# Redesigning a minibinder against an antibiotic biosynthesis monooxygenase

The target was an antibiotic biosynthesis monooxygenase from Actinomycetes, or possibly one domain of it.

Target sequence: MAAAFRVMLRMEIKPGMGGEFERVWSEIGGSVTSHPANLGQWLSRSDEEGVYYIVSDWVDEPKFREFETSERHLEHRQKLHPYRSGGSMTTMHVVAHLPGSAEAGAAHTDWAVAR

Its binding site combined an exposed strand with a neighbouring helical surface, and the binder was a 77-residue miniprotein.

Starting binder sequence: MEEEEILEIVKKEVKKLEKKLGEPLEVNYDEEPLDIWQTNDGGVVIIFKAEKEDGKIIYVHIRYSSKGVVLAFVPAQ

Predicted starting complex, target first:
């Protein structure tokens, strides 16, 4: 199912806490990705020091907003908040998606997450 | 959005929520919120805790945007 709604969070992480932040994010990410309307999320380090981006894809905005106000999401945010010194949120309605050829490669045995 | 403007919105929305719930809520406005995000339309998403008369904690989620204010809360735990 293709995403119709995308959430991007820009997170400024407290000095020296990036490694622990990455570990905790990975440990608790299932609380988000287990939602039946979540299509996956990424954590990326920015070229800007101490800055990370989280991109989270959703089937639609109403289902994201339902998750956003849930107890599960609140608990998730509370575990990440101590690492953050600042941040911003961008939301987007997806208007088009062109699948990349790399996913269709016959030589791949599994989805290329580990690459 | 300025911190003073955010605080005014929060106080106004808390009063509205008190009317909907039929009881006063205690909020520590000097305490840092549990979460706060500036949004791409110039608004804010903020989460803070409030205490009901029976001592139970609820978590209030306000999304303020160019389209208005959306108030939600997570039920007491």
């Amino acid at each position: 199912m293709a995403a119709a709604f995308r959430v991007m969070l820009r997170m400024e992480i407290k000095p020296g806490m990036g490694g622990e932040f990455e570990r905790v994010w990975s440990e608790i990410g299932g609380s988000v990705t287990s939602h039946p309307a979540n299509l996956g999320q990424w954590l990326s380090r920015s070229d800007e020091e101490g800055v990370y981006y989280i991109v989270s894809d959703w089937v639609d905005e109403p289902k994201f907003r339902e998750f956003e106000t849930s107890e599960r999401h609140l608990e998730h945010r509370q575990k990440l908040h101590p690492y953050r010194s600042g941040g911003s949120m961008t939301t987007m309605h997806v208007v088009a998606h062109l699948p990349g050829s790399a996913e269709a490669g016959a030589a791949h045995t599994d989805w290329a997450v580990a690459r | 959005m300025e911190e003073e403007e955010i605080l005014e919105i929060v106080k106004k929305e808390v009063k509205k929520l008190e009317k909907k719930l039929g009881e006063p809520l205690e909020v520590n406005y000097d305490e840092e919120p549990l979460d706060i995000w500036q949004t791409n339309d110039g608004g804010v998403v903020i989460i803070f805790k409030a205490e009901k008369e029976d001592g139970k904690i609820i978590y209030v989620h306000i999304r303020y945007s160019s389209k208005g204010v959306v108030l939600a809360f997570v039920p007491a735990q």

Initially, the binder's Gln38 and Asn40 paired backbone to backbone with the target's Met89. Binder Trp37, on strand 1, lay among the target's Leu9, Met11, Arg77, Arg84 and Gly87 to Met89. Binder strands 2 to 4 faced the target's helical Arg65, Glu68, Thr69, Glu71 and Leu74.

All structures and binding changes here came from a computational model that assessed predicted interfaces, without any measurement. Each candidate was compared with the template, the best design up to that point.

## 1. Candidate R63M/F73T

R63M/F73T was predicted to be harmful. On binder strand 3, Arg63 had rested against the target's like-charged Arg65, while Phe73 on strand 4 had grazed its Thr69. Methionine removed a possible repulsion, but no reliable pose emerged to explain the result.

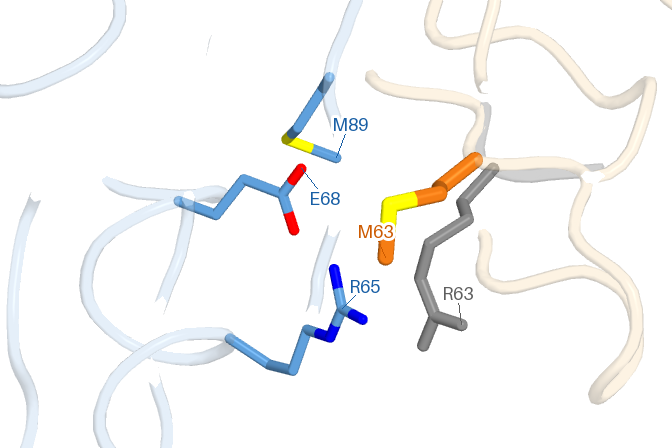
R63M near the target's Arg65, Glu68 and Met89, with the old side chain gray, the new one orange and target residues blue. The close-ups each come from a single predicted structure, whose polar contacts are dashed; the description keeps to bonds found in a majority of the models.

## 2. Candidate L34I/R63Y

L34I/R63Y came out behind in the prediction. The binder's Leu34, on strand 1, had only brushed the target's Leu74, Gln78 and His81. Tyrosine was another uncharged option at position 63, but the binding geometry was too uncertain to separate the replacements.

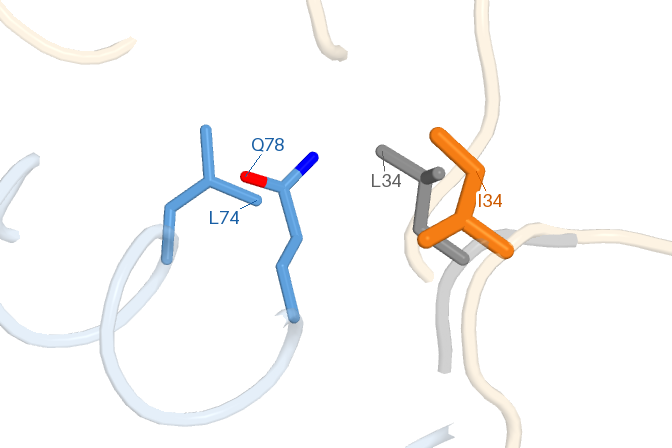
L34I beside the target's Leu74 and Gln78.

## 3. Candidate L34Q/H61N/R63M

L34Q/H61N/R63M was expected to be a weaker binder. His61, on binder strand 3, had hydrogen-bonded to the backbone of the target's Glu68 and packed against Glu68 and Thr69. The smaller asparagine may have covered less of that helix, though the model could not place this candidate confidently.

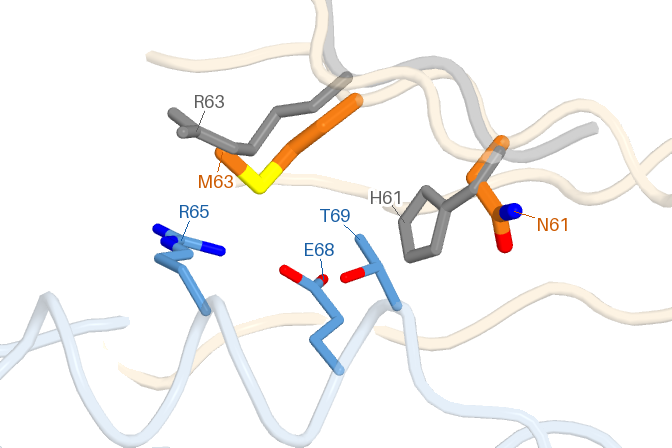
H61N/R63M laid onto the earlier design's pose, near the target's Arg65, Glu68 and Thr69.

## 4. Candidate W37V/R63Y

W37V/R63Y was expected to reduce affinity. The binder's Trp37 had spanned nonpolar and arginine side chains on the target, an area valine could hardly cover. That explanation remained tentative, since the pose was unreliable and position 63 also changed.

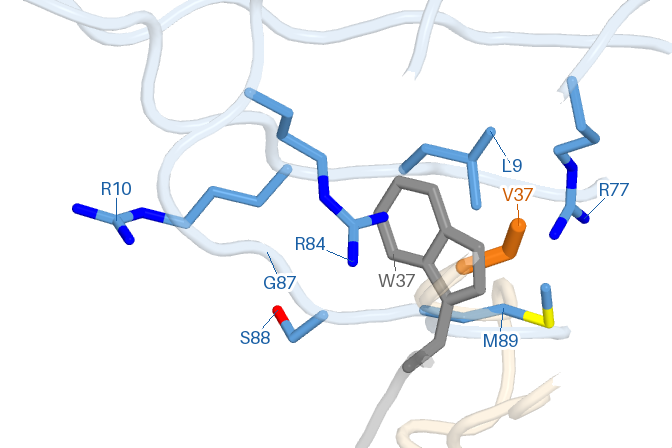
W37V laid onto the earlier design's pose, among the target's Leu9, Arg77, Arg84 and Gly87 to Met89.

## 5. Candidate I36W/H61R

The prediction put I36W/H61R behind the template. On strand 1, the binder's Ile36 had hydrogen-bonded through its backbone to the target's Arg84. Arginine at position 61 might have complemented the target's Glu68, but no trustworthy pose supported that idea.

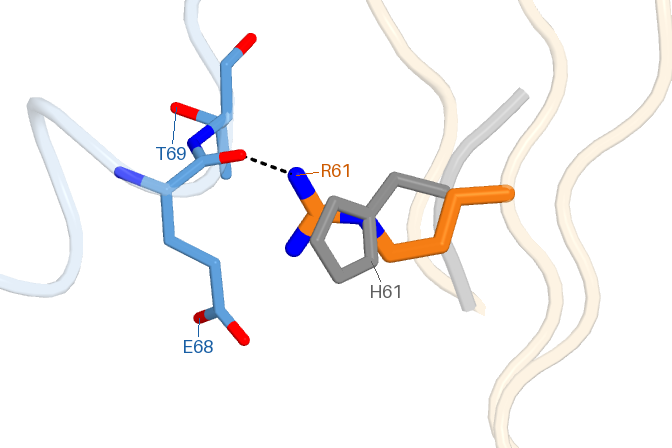
H61R near the target's Glu68 and Thr69.

## 6. Candidate K49N/H61Y/S66K

K49N/H61Y/S66K was expected to enhance affinity greatly, and it became the template. Binder positions 49 and 66 made no lasting target contact before or after. Tyr61 hydrogen-bonded to the target's Glu68 and, leaving Thr69, packed against Glu68, His73, Leu74 and Arg77. A larger ring with a polar tip plausibly suited this mixed surface, although it was not tested alone.

Elsewhere, the binder's Ile47, Tyr59 and Arg63 gained packing against the target's Arg77, Gln78 and Glu68, respectively, while binder Ile36 lost its hydrogen bond.

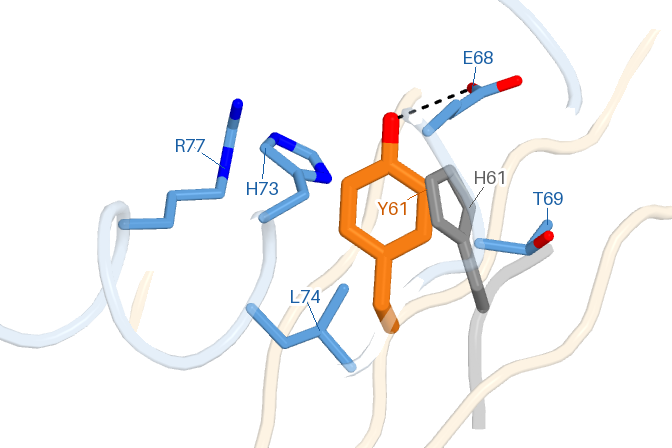
H61Y among the target's Glu68, Thr69, His73, Leu74 and Arg77.

## 7. Candidate E23V/F73Y

E23V/F73Y came out ahead in the prediction and was carried forward. Binder loop position 23 had no steady target contact in either form, and Tyr73 skimmed the target's Leu74 just as phenylalanine had. The contacts did not explain the gain.

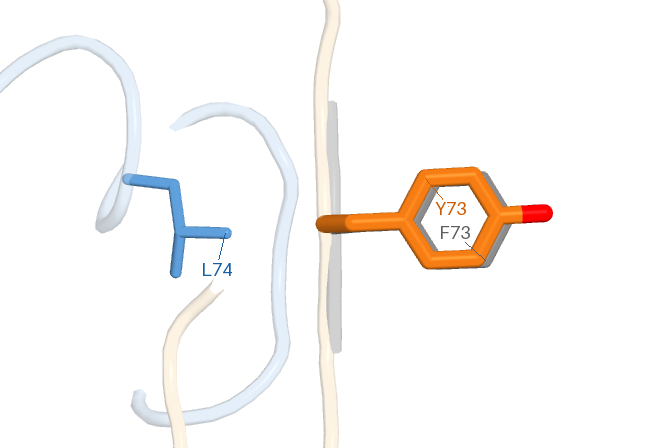
F73Y beside the target's Leu74.

## 8. Candidate Q38I/V70M/A72D

Q38I/V70M/A72D was predicted to be very harmful. The binder's Gln38 had paired with the target's Met89. On binder strand 4, Val70 had grazed the target's Thr69, and Ala72 had packed against its Thr69 and Leu74. Putting a charge there may have been costly, but no dependable pose was available to check.

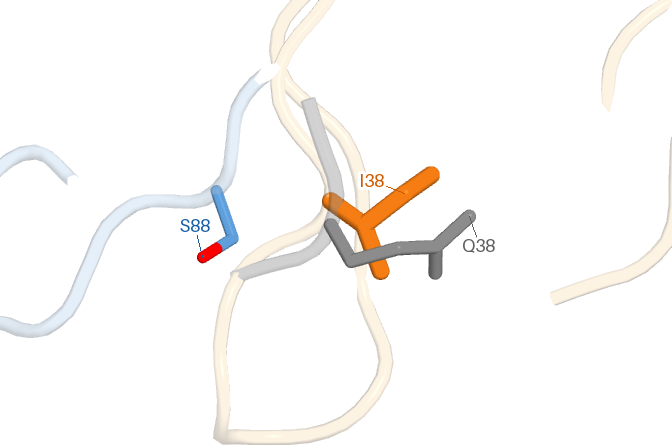
Q38I near the target's Ser88.

## 9. Candidate N40H/P75S

N40H/P75S was expected to be a much weaker binder. In a binder loop, His40 retained contact with the target's Met89 and Thr90 but lacked asparagine's hydrogen bond to the Thr91 backbone. On strand 4, Ser75 lost proline's backbone hydrogen bond to the target's Gln78, and the binder's Gln77 let go of that residue too. Proline's rigidity may have held this segment in place.

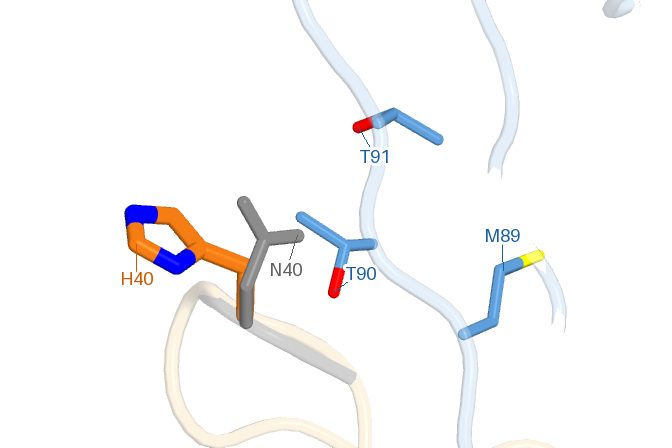
N40H beside the target's Met89, Thr90 and Thr91.

## 10. Candidate Y61F/R63K/A76Y

Y61F/R63K/A76Y fell far behind in the prediction. Phenylalanine lacked the hydroxyl that let binder Tyr61 hydrogen-bond to the target's Glu68, and lysine replaced an arginine that by now formed a salt bridge there. Binder loop residue Ala76 had hardly touched the target's Gln78. Disruption around Glu68 was plausible, but the pose was uncertain.

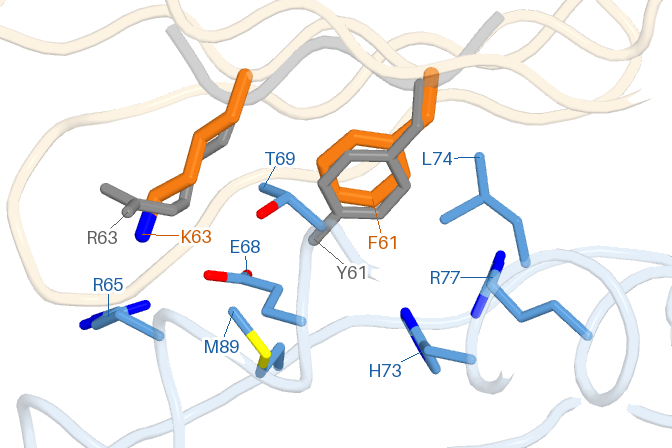
Y61F/R63K near the target's Arg65, Glu68, His73, Leu74 and Arg77.

## 11. Candidate Q38F/Y59H

Q38F/Y59H was expected to reduce affinity sharply. The binder's Phe38 preserved backbone pairing with the target's Met89. On strand 3, His59 kept tyrosine's contact with the target's Gln78 but lost Leu74, perhaps because its ring was smaller and more polar. The binder's Pro75 and Gln77 also lost their hydrogen bonds to Gln78.

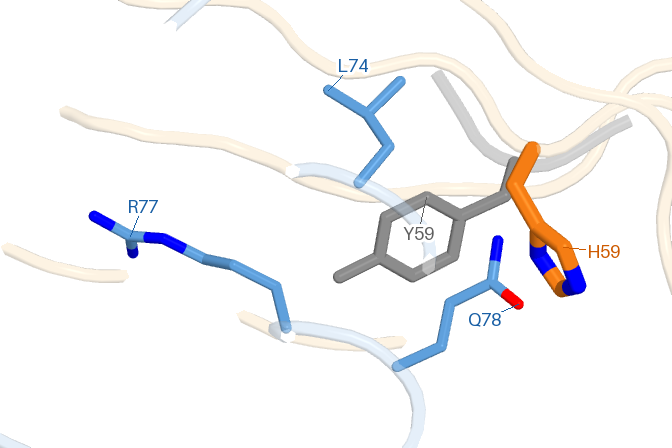
Y59H near the target's Leu74, Arg77 and Gln78.

## 12. Candidate Y59Q/A72F

Y59Q/A72F was predicted to be harmful. The binder's Gln59 traded packing against the target's Leu74 and Gln78 for a hydrogen bond to Gln78, while Phe72 added contact with the target's Ser70. Binder Asp35 gained a salt bridge to the target's Arg77, but Trp37 and Tyr61 lost their packing there, suggesting that the new contacts were poor compensation.

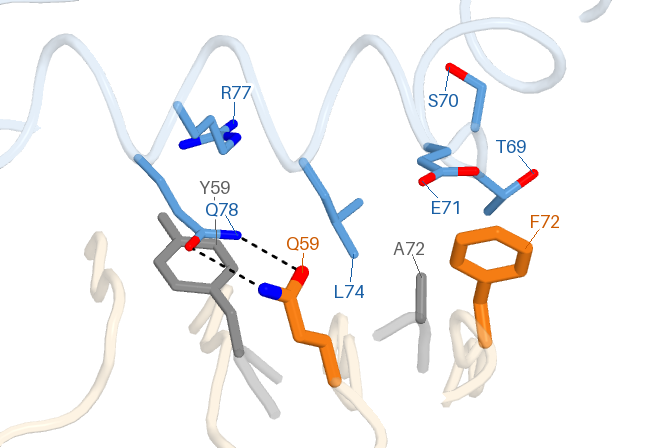
Y59Q/A72F near the target's Thr69, Ser70, Leu74, Arg77 and Gln78.

## 13. Candidate A72T/P75L

A72T/P75L came out far behind in the prediction. The binder's Thr72 still met the target's Thr69 but no longer its Leu74. As with serine, leucine at position 75 came with the loss of the hydrogen bonds from binder positions 75 and 77 to the target's Gln78, again suggesting a shaping role for proline.

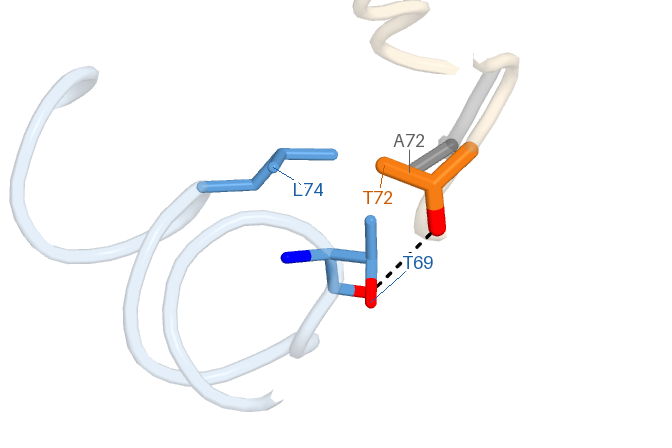
A72T beside the target's Thr69 and Leu74.

## 14. Candidate Y61E/R63H

Y61E/R63H was expected to be a weaker binder. The binder's Glu61 formed a salt bridge with the target's Arg77 but gave up Glu68 and His73. Binder His63 packed against the target's Glu68 and Thr69 without arginine's salt bridge. The new charge pair apparently could not offset these losses.

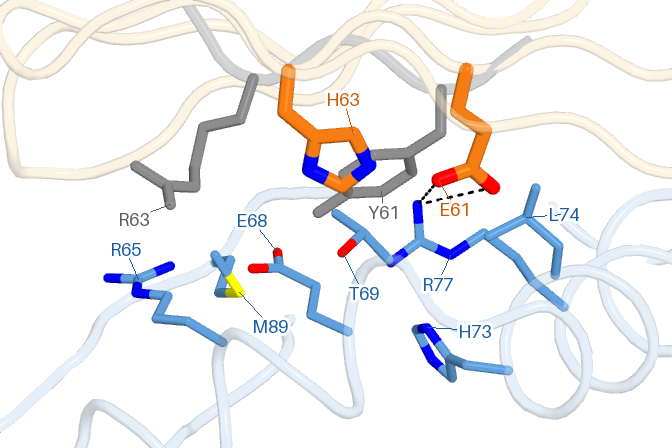
Y61E/R63H near the target's Glu68, Thr69, His73, Leu74 and Arg77.

## 15. Candidate Y61N/Q77H

Y61N/Q77H was predicted to be strongly harmful. The binder's Asn61 touched the target's Leu74 and hydrogen-bonded to its Arg77, but seemed too short to reach Glu68 and His73 as well. In the binder's terminal loop, His77 kept the backbone hydrogen bond to the target's Gln78 but lost glutamine's packing against Glu75 and Gln78.

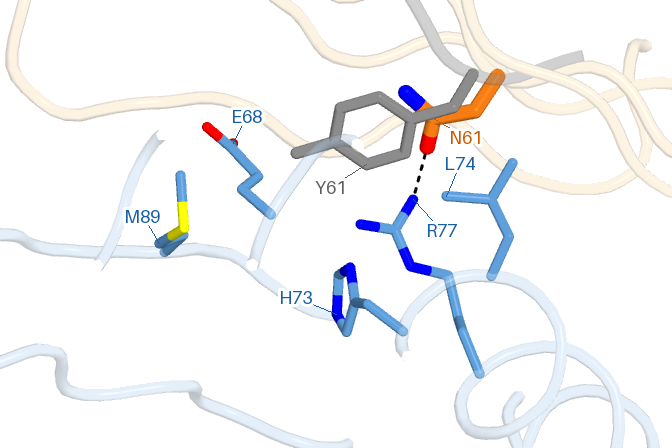
Y61N near the target's Glu68, His73, Leu74 and Arg77.

## 16. Candidate D35P/N40H/Q77P

D35P/N40H/Q77P was expected to reduce affinity substantially. On binder strand 1, Pro35 could not keep aspartate's salt bridge to the target's Arg84. His40 again missed the target's Thr91, and binder Pro77 scarcely met the target's Gln78. Each replacement removed a polar interaction, so any could have contributed.

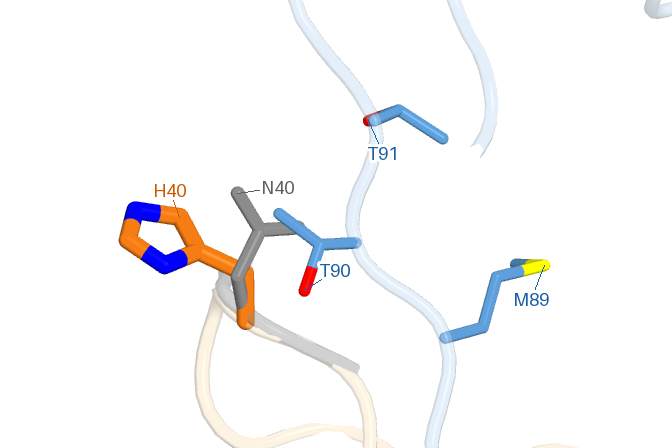
N40H alongside the target's Met89, Thr90 and Thr91.

## 17. Candidate N28D/V45I

N28D/V45I was predicted to be helpful and became the template. Binder loop position 28 made no steady target contact either way. On strand 2, Ile45 packed against the target's Met89, which valine had only brushed. The extra carbon probably improved this nonpolar fit, although the replacements were not separated.

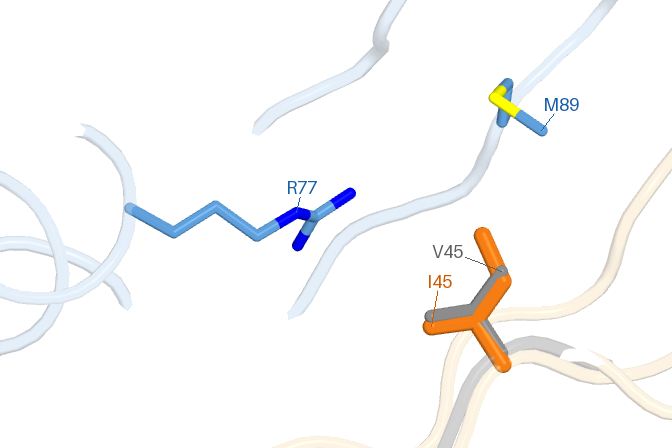
V45I near the target's Arg77 and Met89.

## 18. Candidate W37Y/N40P

W37Y/N40P was expected to be a far weaker binder. The binder's Tyr37 hydrogen-bonded to the target's Arg77 but lost tryptophan's packing against Leu9, Met11 and Arg84. Pro40, lacking a backbone NH, lost the hydrogen bonds to the target's Met89 and Thr91, and binder Gln38 also came unpaired. The likely cost was a loosened strand pairing together with poorer nonpolar coverage.

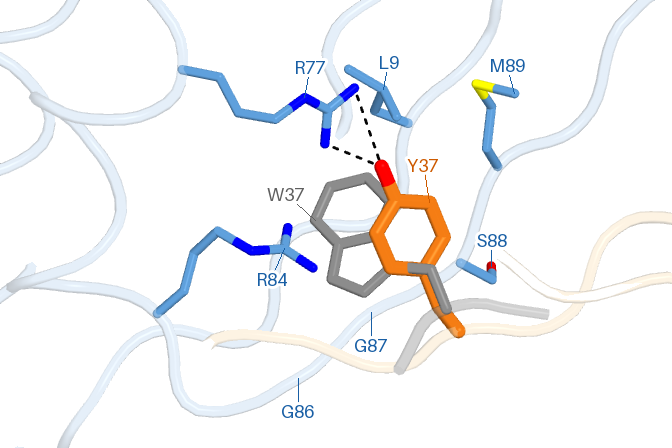
W37Y among the target's Leu9, Arg77, Arg84 and Gly86 to Met89.

## The resulting design

Candidate 17 was the best overall, carrying E23V/N28D/V45I/K49N/H61Y/S66K/F73Y. It came out far ahead of the starting binder in the prediction, with a confidently modelled interface.

Final binder sequence: MEEEEILEIVKKEVKKLEKKLGVPLEVDYDEEPLDIWQTNDGGVIIIFNAEKEDGKIIYVYIRYSKKGVVLAYVPAQ

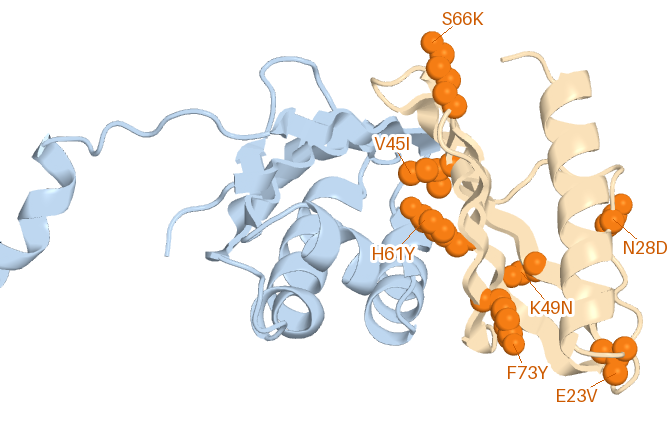
The final complex, with the target pale blue, the binder pale orange and side chains that differ from the start as orange spheres.

## What this target wanted

Along the target's strand, the predictions favored backbone pairing from binder positions 38 and 40 to Met89, with Asn40 also bonding to Thr91. They favored a large aromatic, Trp37, against the target's Leu9 and Met11, a nonpolar Ile45 against Met89, and an acidic Asp35 opposite Arg84.

On the helical surface, they favored tyrosines at binder positions 59 and 61 covering the target's Leu74 and Arg77, with Tyr61 and Arg63 both engaging Glu68. A small Ala72 suited the target's Thr69, while binder Pro75 and Gln77 held its Gln78.

The predictions argued against shrinking those aromatics, replacing Arg63 or Pro75, enlarging Ala72, or introducing proline at binder positions 35, 40 or 77. Because every candidate combined replacements, these preferences remained inferences.